Substitutions in a minibinder designed against troponin C

A methionine just short of the target's C terminus sits among the leucines and other nonpolar residues of a largely helical site, bordered by aspartates and glutamates. The target is troponin C from Lophotrochozoa, a calcium-binding regulator of muscle contraction, and the sequence may represent only one domain. All structures and outcomes here come from computer prediction, with no laboratory measurement.

Target: MPVVISEKQFNDAHQAFKLHDKKDEGAVSNKELTNLFKSLALHVSDDKLQQWVDEMDEDATGVIRWEKFKILFERKVQEDEDERELRSAFRVLDKNNQGVIDVEDLRWILKSLGDDLNDDEIQDMINETDTDGSGTVDYEEFSALMLG

Starting binder, 76 residues: MKFFPKFARYVLKELRKPDDIDEMKKVLKKNEKKFIKWAIKKYGIKNSKSIRKLKLKVKFILRIAFVVVLDEKKNQ

This is the structural model for those sequences.
């Protein structure tokens, strides 16, 4: 589902931003961003945070202003929701709670909801998900397919 | 597509509205066609092999969404 970020969530994020704006200049140092996200109970890996800093601080000023941080906050909230939905979908498909999806269940899903896919097309999709031919799809393989 | 597609999020919402499985199937099929057409235009996809792969991926994602929503309704 599309994430609706409430006015309260934005206000809380803005207050956290202000608390990490140590010099009261409307900007948070890149060094403080990990702590800022953590104060909002959001975990961003060092690699992803560096990627976001490189994207948002093009002039290498060493700081991020609220307008740019707001974009990163919205992005992180959406990413976390997408991950929760993807794990929920995986749990639904993992019928016996085995930690894997049975390829035959995927085949059944593709066949049962229409006659517009032939057996070769269904097999092609199965082969892209079950890359090692194990007959099962783990979360990593499922996630890679669903996210592109 | 790096992220769970925005269209899939829209379709999950639409699949939750009807209570009848036959109406849910109509919503699924309508949105499969709609998103495939949109994506071809949006990304300028012209190669028939790439169009085929797009169709398969869209149908896979949306049919998984269908099963998820159906499971939600059964557990209420």
């Amino acid at each position: 589902m599309p994430v609706v970020i409430s006015e309260k969530q934005f206000n809380d994020a803005h207050q956290a931003f202000k608390l990490h704006d140590k010099k009261d200049e409307g900007a948070v140092s890149n060094k403080e961003l990990t702590n800022l996200f953590k104060s909002l109970a959001l975990h961003v890996s060092d690699d992803k945070l560096q990627q976001w800093v490189d994207e948002m601080d093009e002039d290498a000023t060493g700081v991020i202003r609220w307008e740019k941080f707001k974009i990163l906050f919205e992005r992180k909230v959406q990413e976390d929701e997408d991950e929760r939905e993807l794990r929920s979908a995986f749990r639904v498909l993992d019928k016996n709670n085995q930690g894997v999806i049975d390829v035959e269940d995927l085949r059944w899903i593709l066949k049962s909801l229409g006659d517009d896919l032939n057996d070769d097309e269904i097999q092609d999709m199965i082969n892209e998900t079950d890359t090692d031919g194990s007959g099962t799809v783990d979360y990593e393989e499922f996630s890679a397919l669903m996210l592109g | 597509m790096k992220f769970f597609p925005k269209f899939a999020r829209y379709v999950l919402k639409e699949l939750r509205k009807p209570d009848d499985i036959d109406e849910m199937k109509k919503v699924l099929k309508k949105n499969e066609k709609k998103f495939i057409k949109w994506a071809i235009k949006k990304y300028g996809i012209k190669n028939s092999k790439s169009i085929r792969k797009l169709k398969l991926k869209v149908k896979f994602i949306l049919r998984i969404a269908f099963v998820v929503v159906l499971d939600e309704k059964k557990n209420q």

Binder helix 3 lays F60, I64, V67 and V68 against the nonpolar surface, with I64 touching that methionine, target M146. Helices 1 and 2 add further contacts. Each trial modifies the best design so far and is compared with it, and substitutions always refer to the binder.

Trial 1 makes R9W+F60L, in helices 1 and 3, and predicted affinity is essentially unchanged. Tryptophan trades the arginine's salt bridge to target D82 for a hydrogen bond and lies against target M1, D82 and E85. The smaller leucine keeps target L110, M125 and L145 but no longer reaches L106 or T129. A gain may be offsetting a loss, and neither substitution is kept.

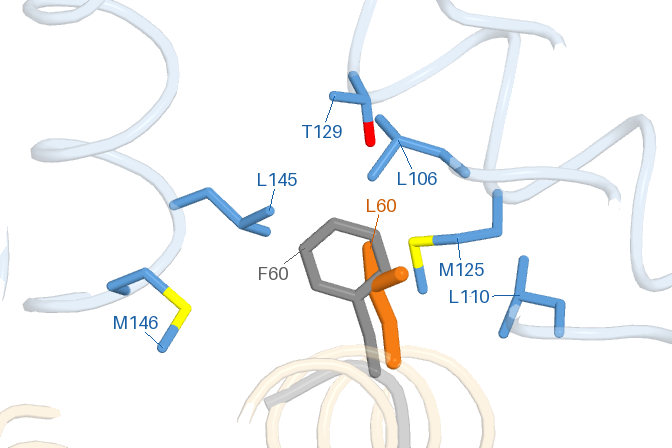
F60L near target L106, L110, M125 and L145, with the old side chain gray, the new one orange and target residues blue. Throughout, dashed lines are the polar contacts of just the one model drawn; only those that persist from model to model count as bonds in the text.

Trial 2, I64V in helix 3, has a neutral predicted effect. Valine is one carbon smaller yet still meets target L93, F142 and M146, so either branched side chain seems to fit. Isoleucine stays.

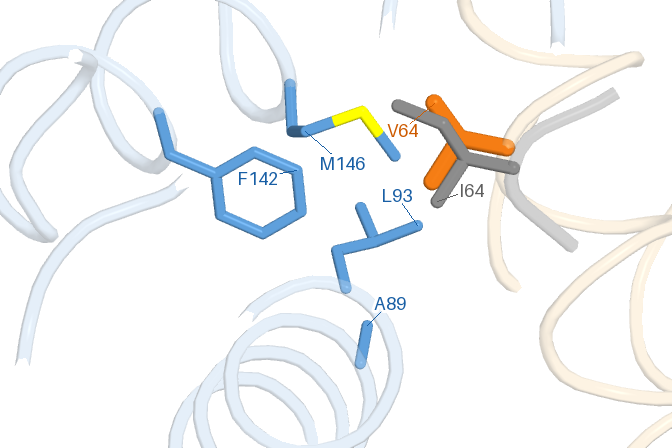
I64V with target A89, L93, F142 and M146.

With R52K+K57I in helix 3, trial 3 is expected to give a weaker binder. Lysine retains the positive charge but not the arginine's salt bridge to target D124. K57 only grazes target M125, L145 and G148, and isoleucine finds no lasting partner. Binder R63 also loses its hydrogen bond to the backbone of target L110. The cost cannot be assigned to one substitution, and both are dropped.

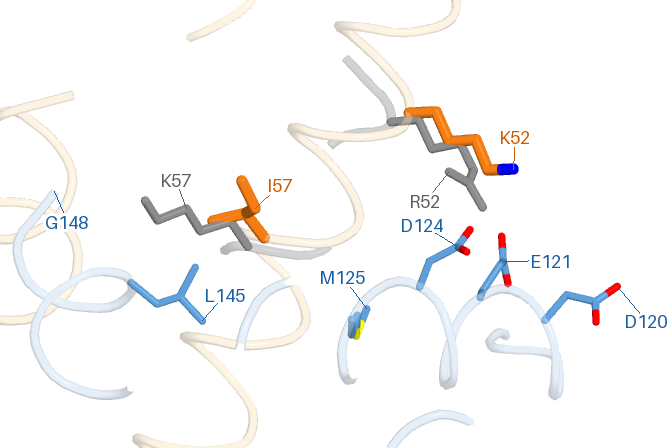
R52K+K57I with target D124, M125, L145 and G148.

Trial 4 introduces K2N+P5M, in the N-terminal loop and helix 1, and predicted affinity increases. The lysine hardly reaches target L147, whereas asparagine rests against it and hydrogen-bonds to its backbone. Methionine replaces a proline that has no stable contact and extends to target D82, L86 and L147. Together they plausibly anchor the binder's N terminus to the target's C-terminal end, where binder K57 also gains a hydrogen bond to the G148 backbone. Both are carried forward.

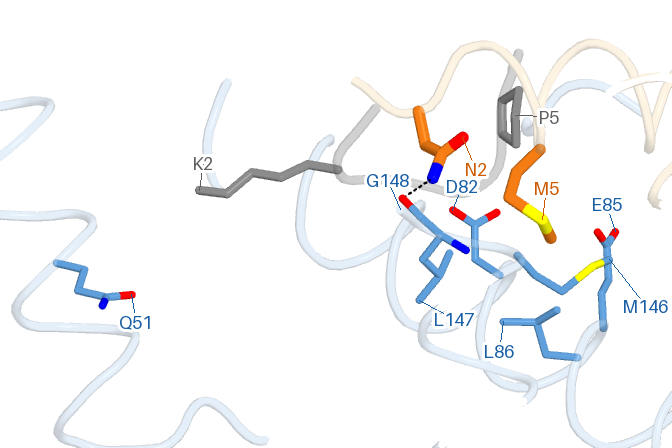
K2N+P5M with target D82, L86, L147 and G148.

Trial 5 tests L28W+K57Y, in helices 2 and 3, and predicted binding is much weaker. Tryptophan touches target L113, just as leucine does. Tyrosine lies on target M125 and L145 but gives up the lysine's hydrogen bonds to the L145 and G148 backbones, while binder I64 loses target F142. The lost bonds or the added bulk may be responsible, and the pair is discarded.

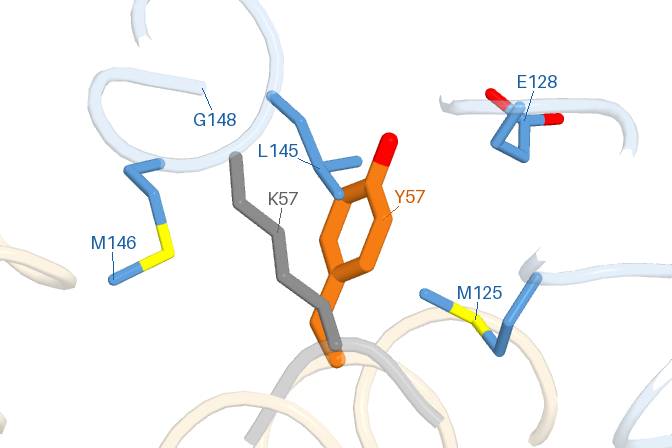
K57Y with target M125, L145 and G148.

The predicted effect of trial 6, R9Y in helix 1, is positive. Arginine forms salt bridges to target D82 and E85. Tyrosine contacts both, hydrogen-bonds to D82 and also covers target M1 and P2. A ring with a polar tip probably suits this mixture of acidic and nonpolar residues. Tryptophan makes similar contacts in trial 1 without a net gain, but in an earlier design and alongside F60L. R9Y joins the best design so far.

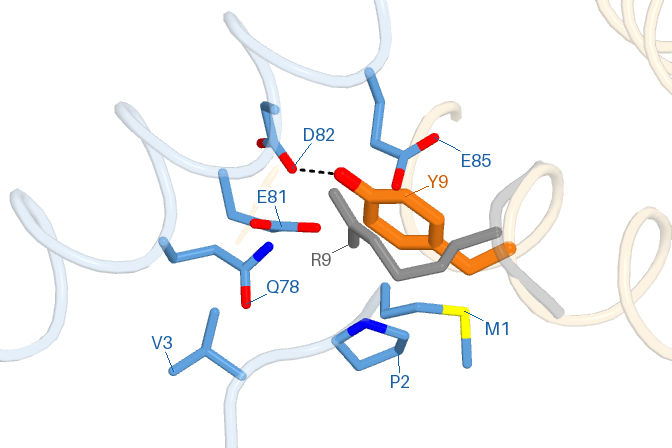
R9Y with target M1, P2, D82 and E85.

In trial 7, D71L in helix 3, predicted affinity decreases sharply. Both side chains touch target V92, which might seem a natural partner for leucine. Elsewhere, however, binder R63 loses its hydrogen bond to the target L110 backbone, and binder I64 leaves target M146. This suggests a shift in how the helix sits, though the local contact does not explain it. Aspartate is retained.

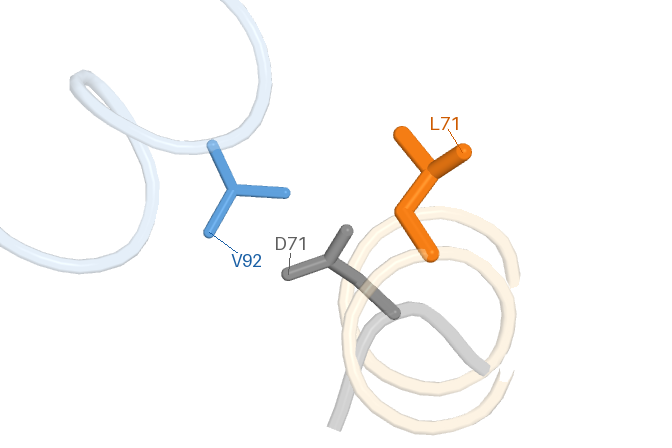
D71L beside target V92.

Trial 8 combines M1L at the N terminus with I61G in helix 3 and is expected to yield a weaker binder. Neither residue at position 1 holds a contact. I61 rests on target M146, which glycine scarcely reaches. Glycine also tends to destabilize helices, making I61G the likelier cause, although it is not tested alone. Neither is adopted.

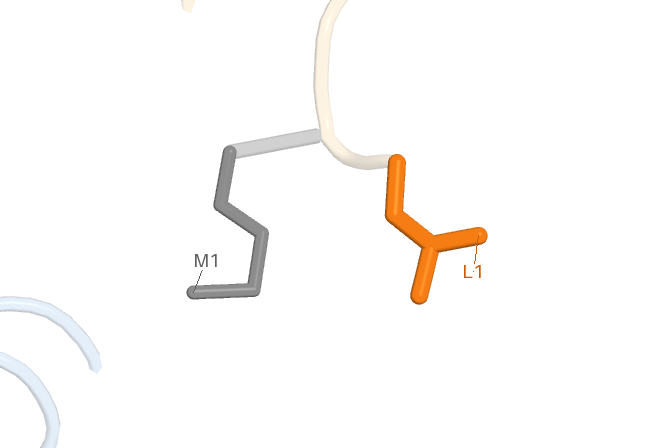
M1L, with the old binder laid onto the new pose and no target residue close enough to draw.

For K59S+R63L in helix 3, trial 9, the predicted effect is negative. Serine forfeits the lysine's salt bridge to target D116 and most of its contact with L117. Leucine still lies against target L110 and L113, but cannot reproduce the arginine's salt bridge to D116 or hydrogen bond to the L110 backbone. Removing both positive charges beside this acidic loop is a plausible cost, and the original residues remain.

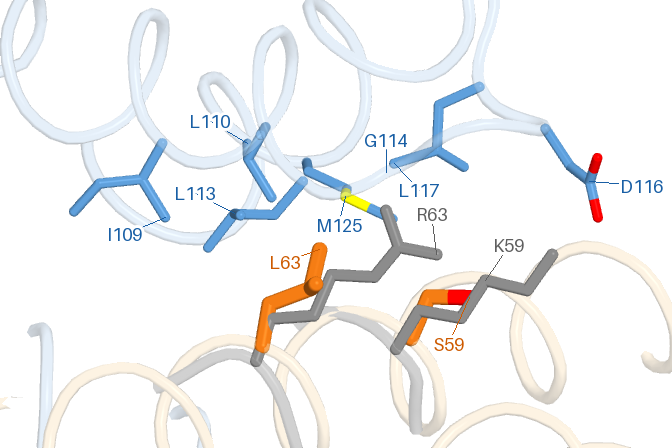
K59S+R63L with target L110, L113, D116 and L117.

Trial 10 makes M5S+R63Y, in helices 1 and 3, and predicted binding is far weaker. Serine is too short to replace methionine against target D82, L86 and L147. Tyrosine touches target L113 and G114 but, like leucine, lacks the arginine's bonds to L110 and D116. Separate parts of the interface suffer at once, so their shares are unknown. Both substitutions are set aside.

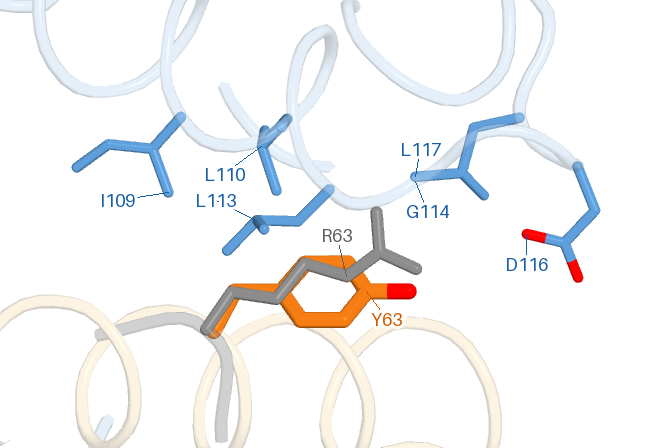
R63Y with target L110, L113, G114 and D116.

Predicted affinity decreases with trial 11, F4Q+D71E in helices 1 and 3. Where phenylalanine only brushes target M146, glutamine hydrogen-bonds to the L145 and M146 backbones. Meanwhile binder K57 loses its bonds to target L145 and G148, so the glutamine may simply displace it. Glutamate keeps the aspartate's charge and its contact with target V92, though its extra length could also contribute. The pair is not kept.

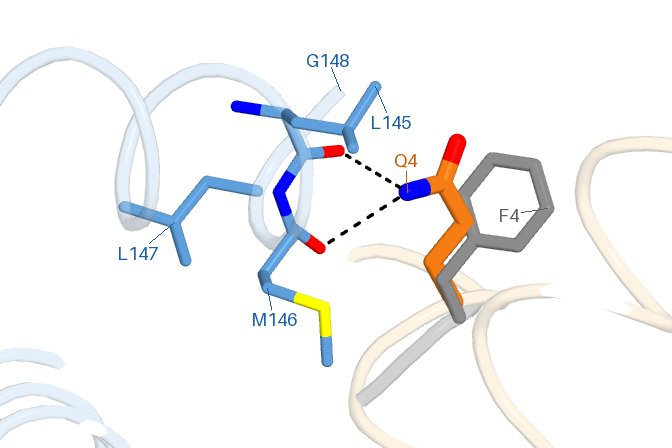
F4Q with target L145, M146, L147 and G148.

Trial 12, K6M in helix 1, leaves predicted binding about the same. Neither side chain engages the target consistently, and although binder N2 loses its hydrogen bond to target L147, no clear cost follows. Lysine stays.

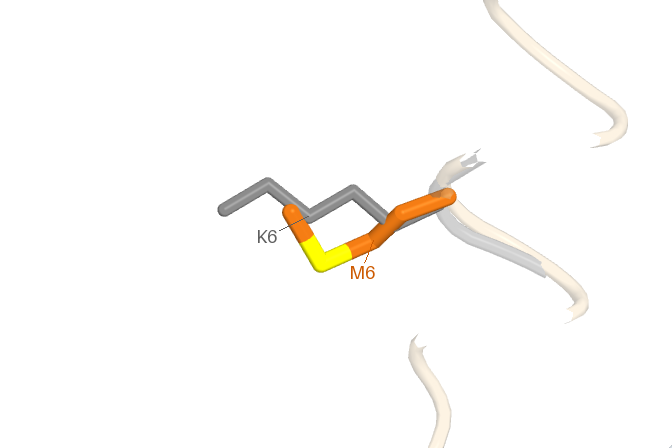
K6M, with no target residue near enough to draw.

Trial 13 places R52H+L56P in helix 3, with little predicted effect. Histidine exchanges the salt bridge to target D124 for contact with E121, and proline moves from the leucine's partner, target E121, to L117 and M125. Binder K57 again loses its backbone bonds. The new packing may compensate, but evidently neither those bonds nor the salt bridge is indispensable. The best design so far stands.

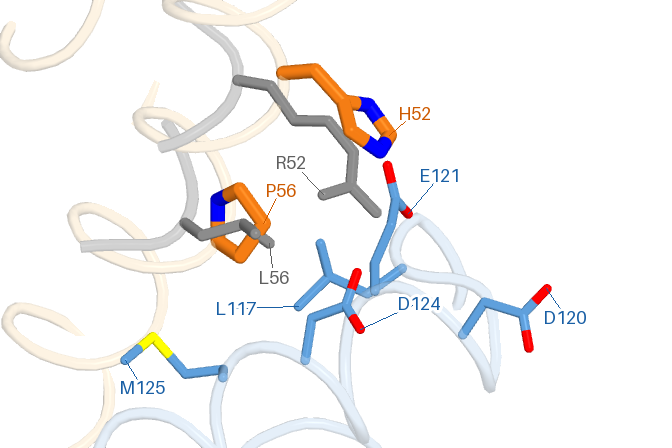
R52H+L56P with target L117, E121, D124 and M125.

Trial 14 pairs A8Y in helix 1 with I64V in helix 3, and the result is expected to be a stronger binder. Alanine makes no lasting contact, whereas tyrosine spans target E85 and M146. Valine preserves the contacts with target L93, F142 and M146, and binder F60 gains F142 while losing L110. Since I64V alone is neutral in trial 2, the added ring is the likelier source of the gain, although the two could cooperate. Both are carried forward.

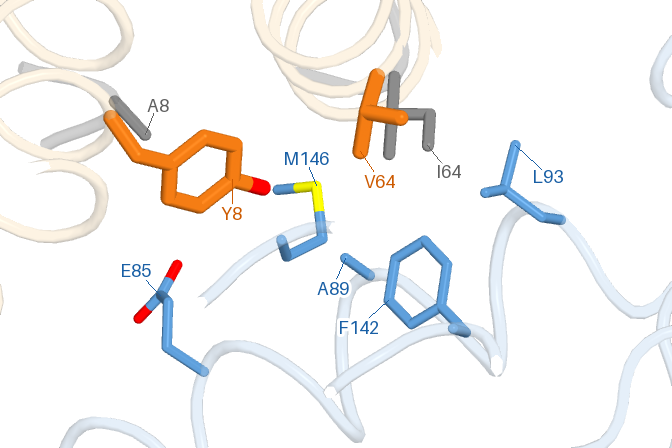
A8Y+I64V with target E85, L93, F142 and M146.

With K29E+K55S in helices 2 and 3, trial 15 shows no appreciable change in predicted affinity. Neither position now has a regular target partner, before or after substitution, which probably explains why even a charge reversal is tolerated. Neither is taken up.

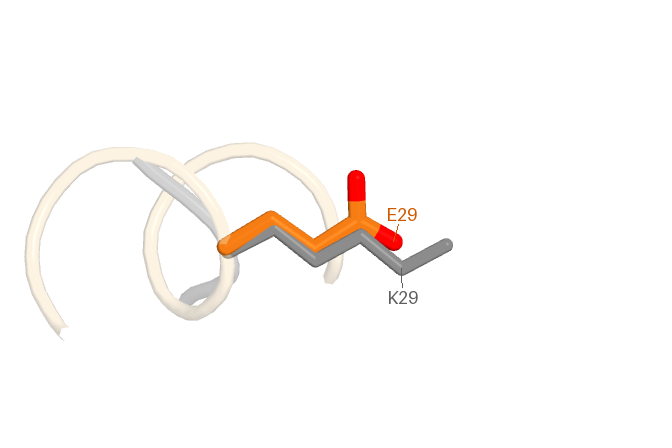
K29E, with no target residue within drawing range.

Trial 16, F4M+K53R in helices 1 and 3, is predicted to bind about as well as the best design so far. Methionine touches target L147 in place of the phenylalanine's G148. Arginine forms a salt bridge to target E128, which lysine barely approaches. Solvent-exposed salt bridges often add little, which may apply here, and the pair is left out.

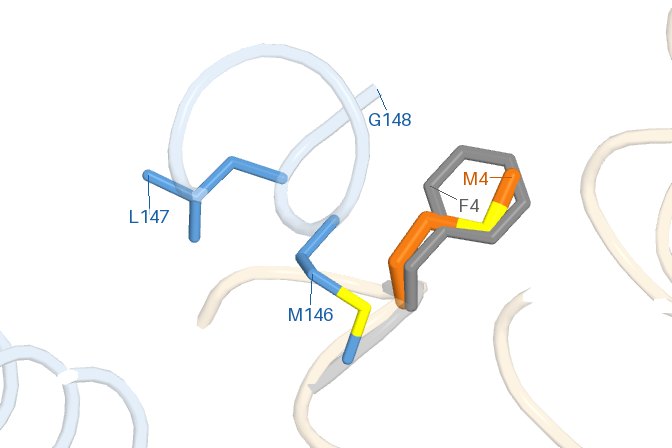
F4M with target M146, L147 and G148.

Trial 17 makes Y43R+F66L, in helices 2 and 3, and predicted binding holds level. Position 43 has no sustained target contact either way, and leucine meets target L113 as phenylalanine does, so a ring seems unnecessary there. Neither is retained.

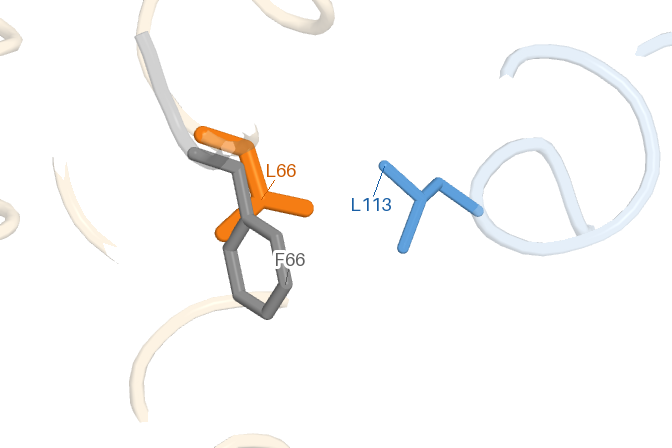
F66L beside target L113.

The best design overall comes from trial 14 and carries K2N+P5M+A8Y+R9Y+I64V. Its predicted binding is far stronger than that of the starting binder, and its interface is modelled with confidence.

Final binder: MNFFMKFYYYVLKELRKPDDIDEMKKVLKKNEKKFIKWAIKKYGIKNSKSIRKLKLKVKFILRVAFVVVLDEKKNQ

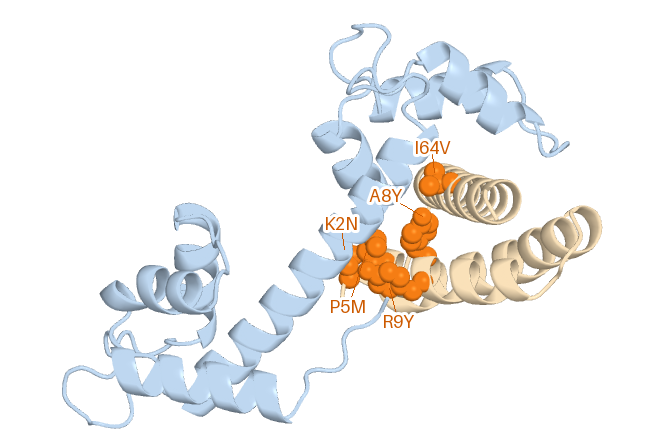
The final complex, with the target pale blue, the binder pale orange and side chains that differ from the start as orange spheres.

The predictions favor a nonpolar face on binder helix 3: F60 against target L106, M125, F142 and L145, I61 against M146, valine or isoleucine at 64 against L93 and F142, and V67 and V68 beside them. Around this core they favor R63, which bonds to the target L110 backbone and an acidic loop residue (D115 in the final model), along with lysine at 57 and aspartate at 71. The predicted gains center on the binder's N-terminal region, with N2 at the target L147 backbone, M5 reaching L86 and L147, and tyrosines at 8 and 9 covering M146, E85 and D82.

The predictions disfavor leucine at 71 most directly. Paired substitutions also argue against shrinking M5 or I61, replacing R63 with an uncharged residue, and putting large rings at 28 and 57 together. Changes at 6, 29, 43 and 55, which lack stable contacts in the final model, offer little predicted benefit.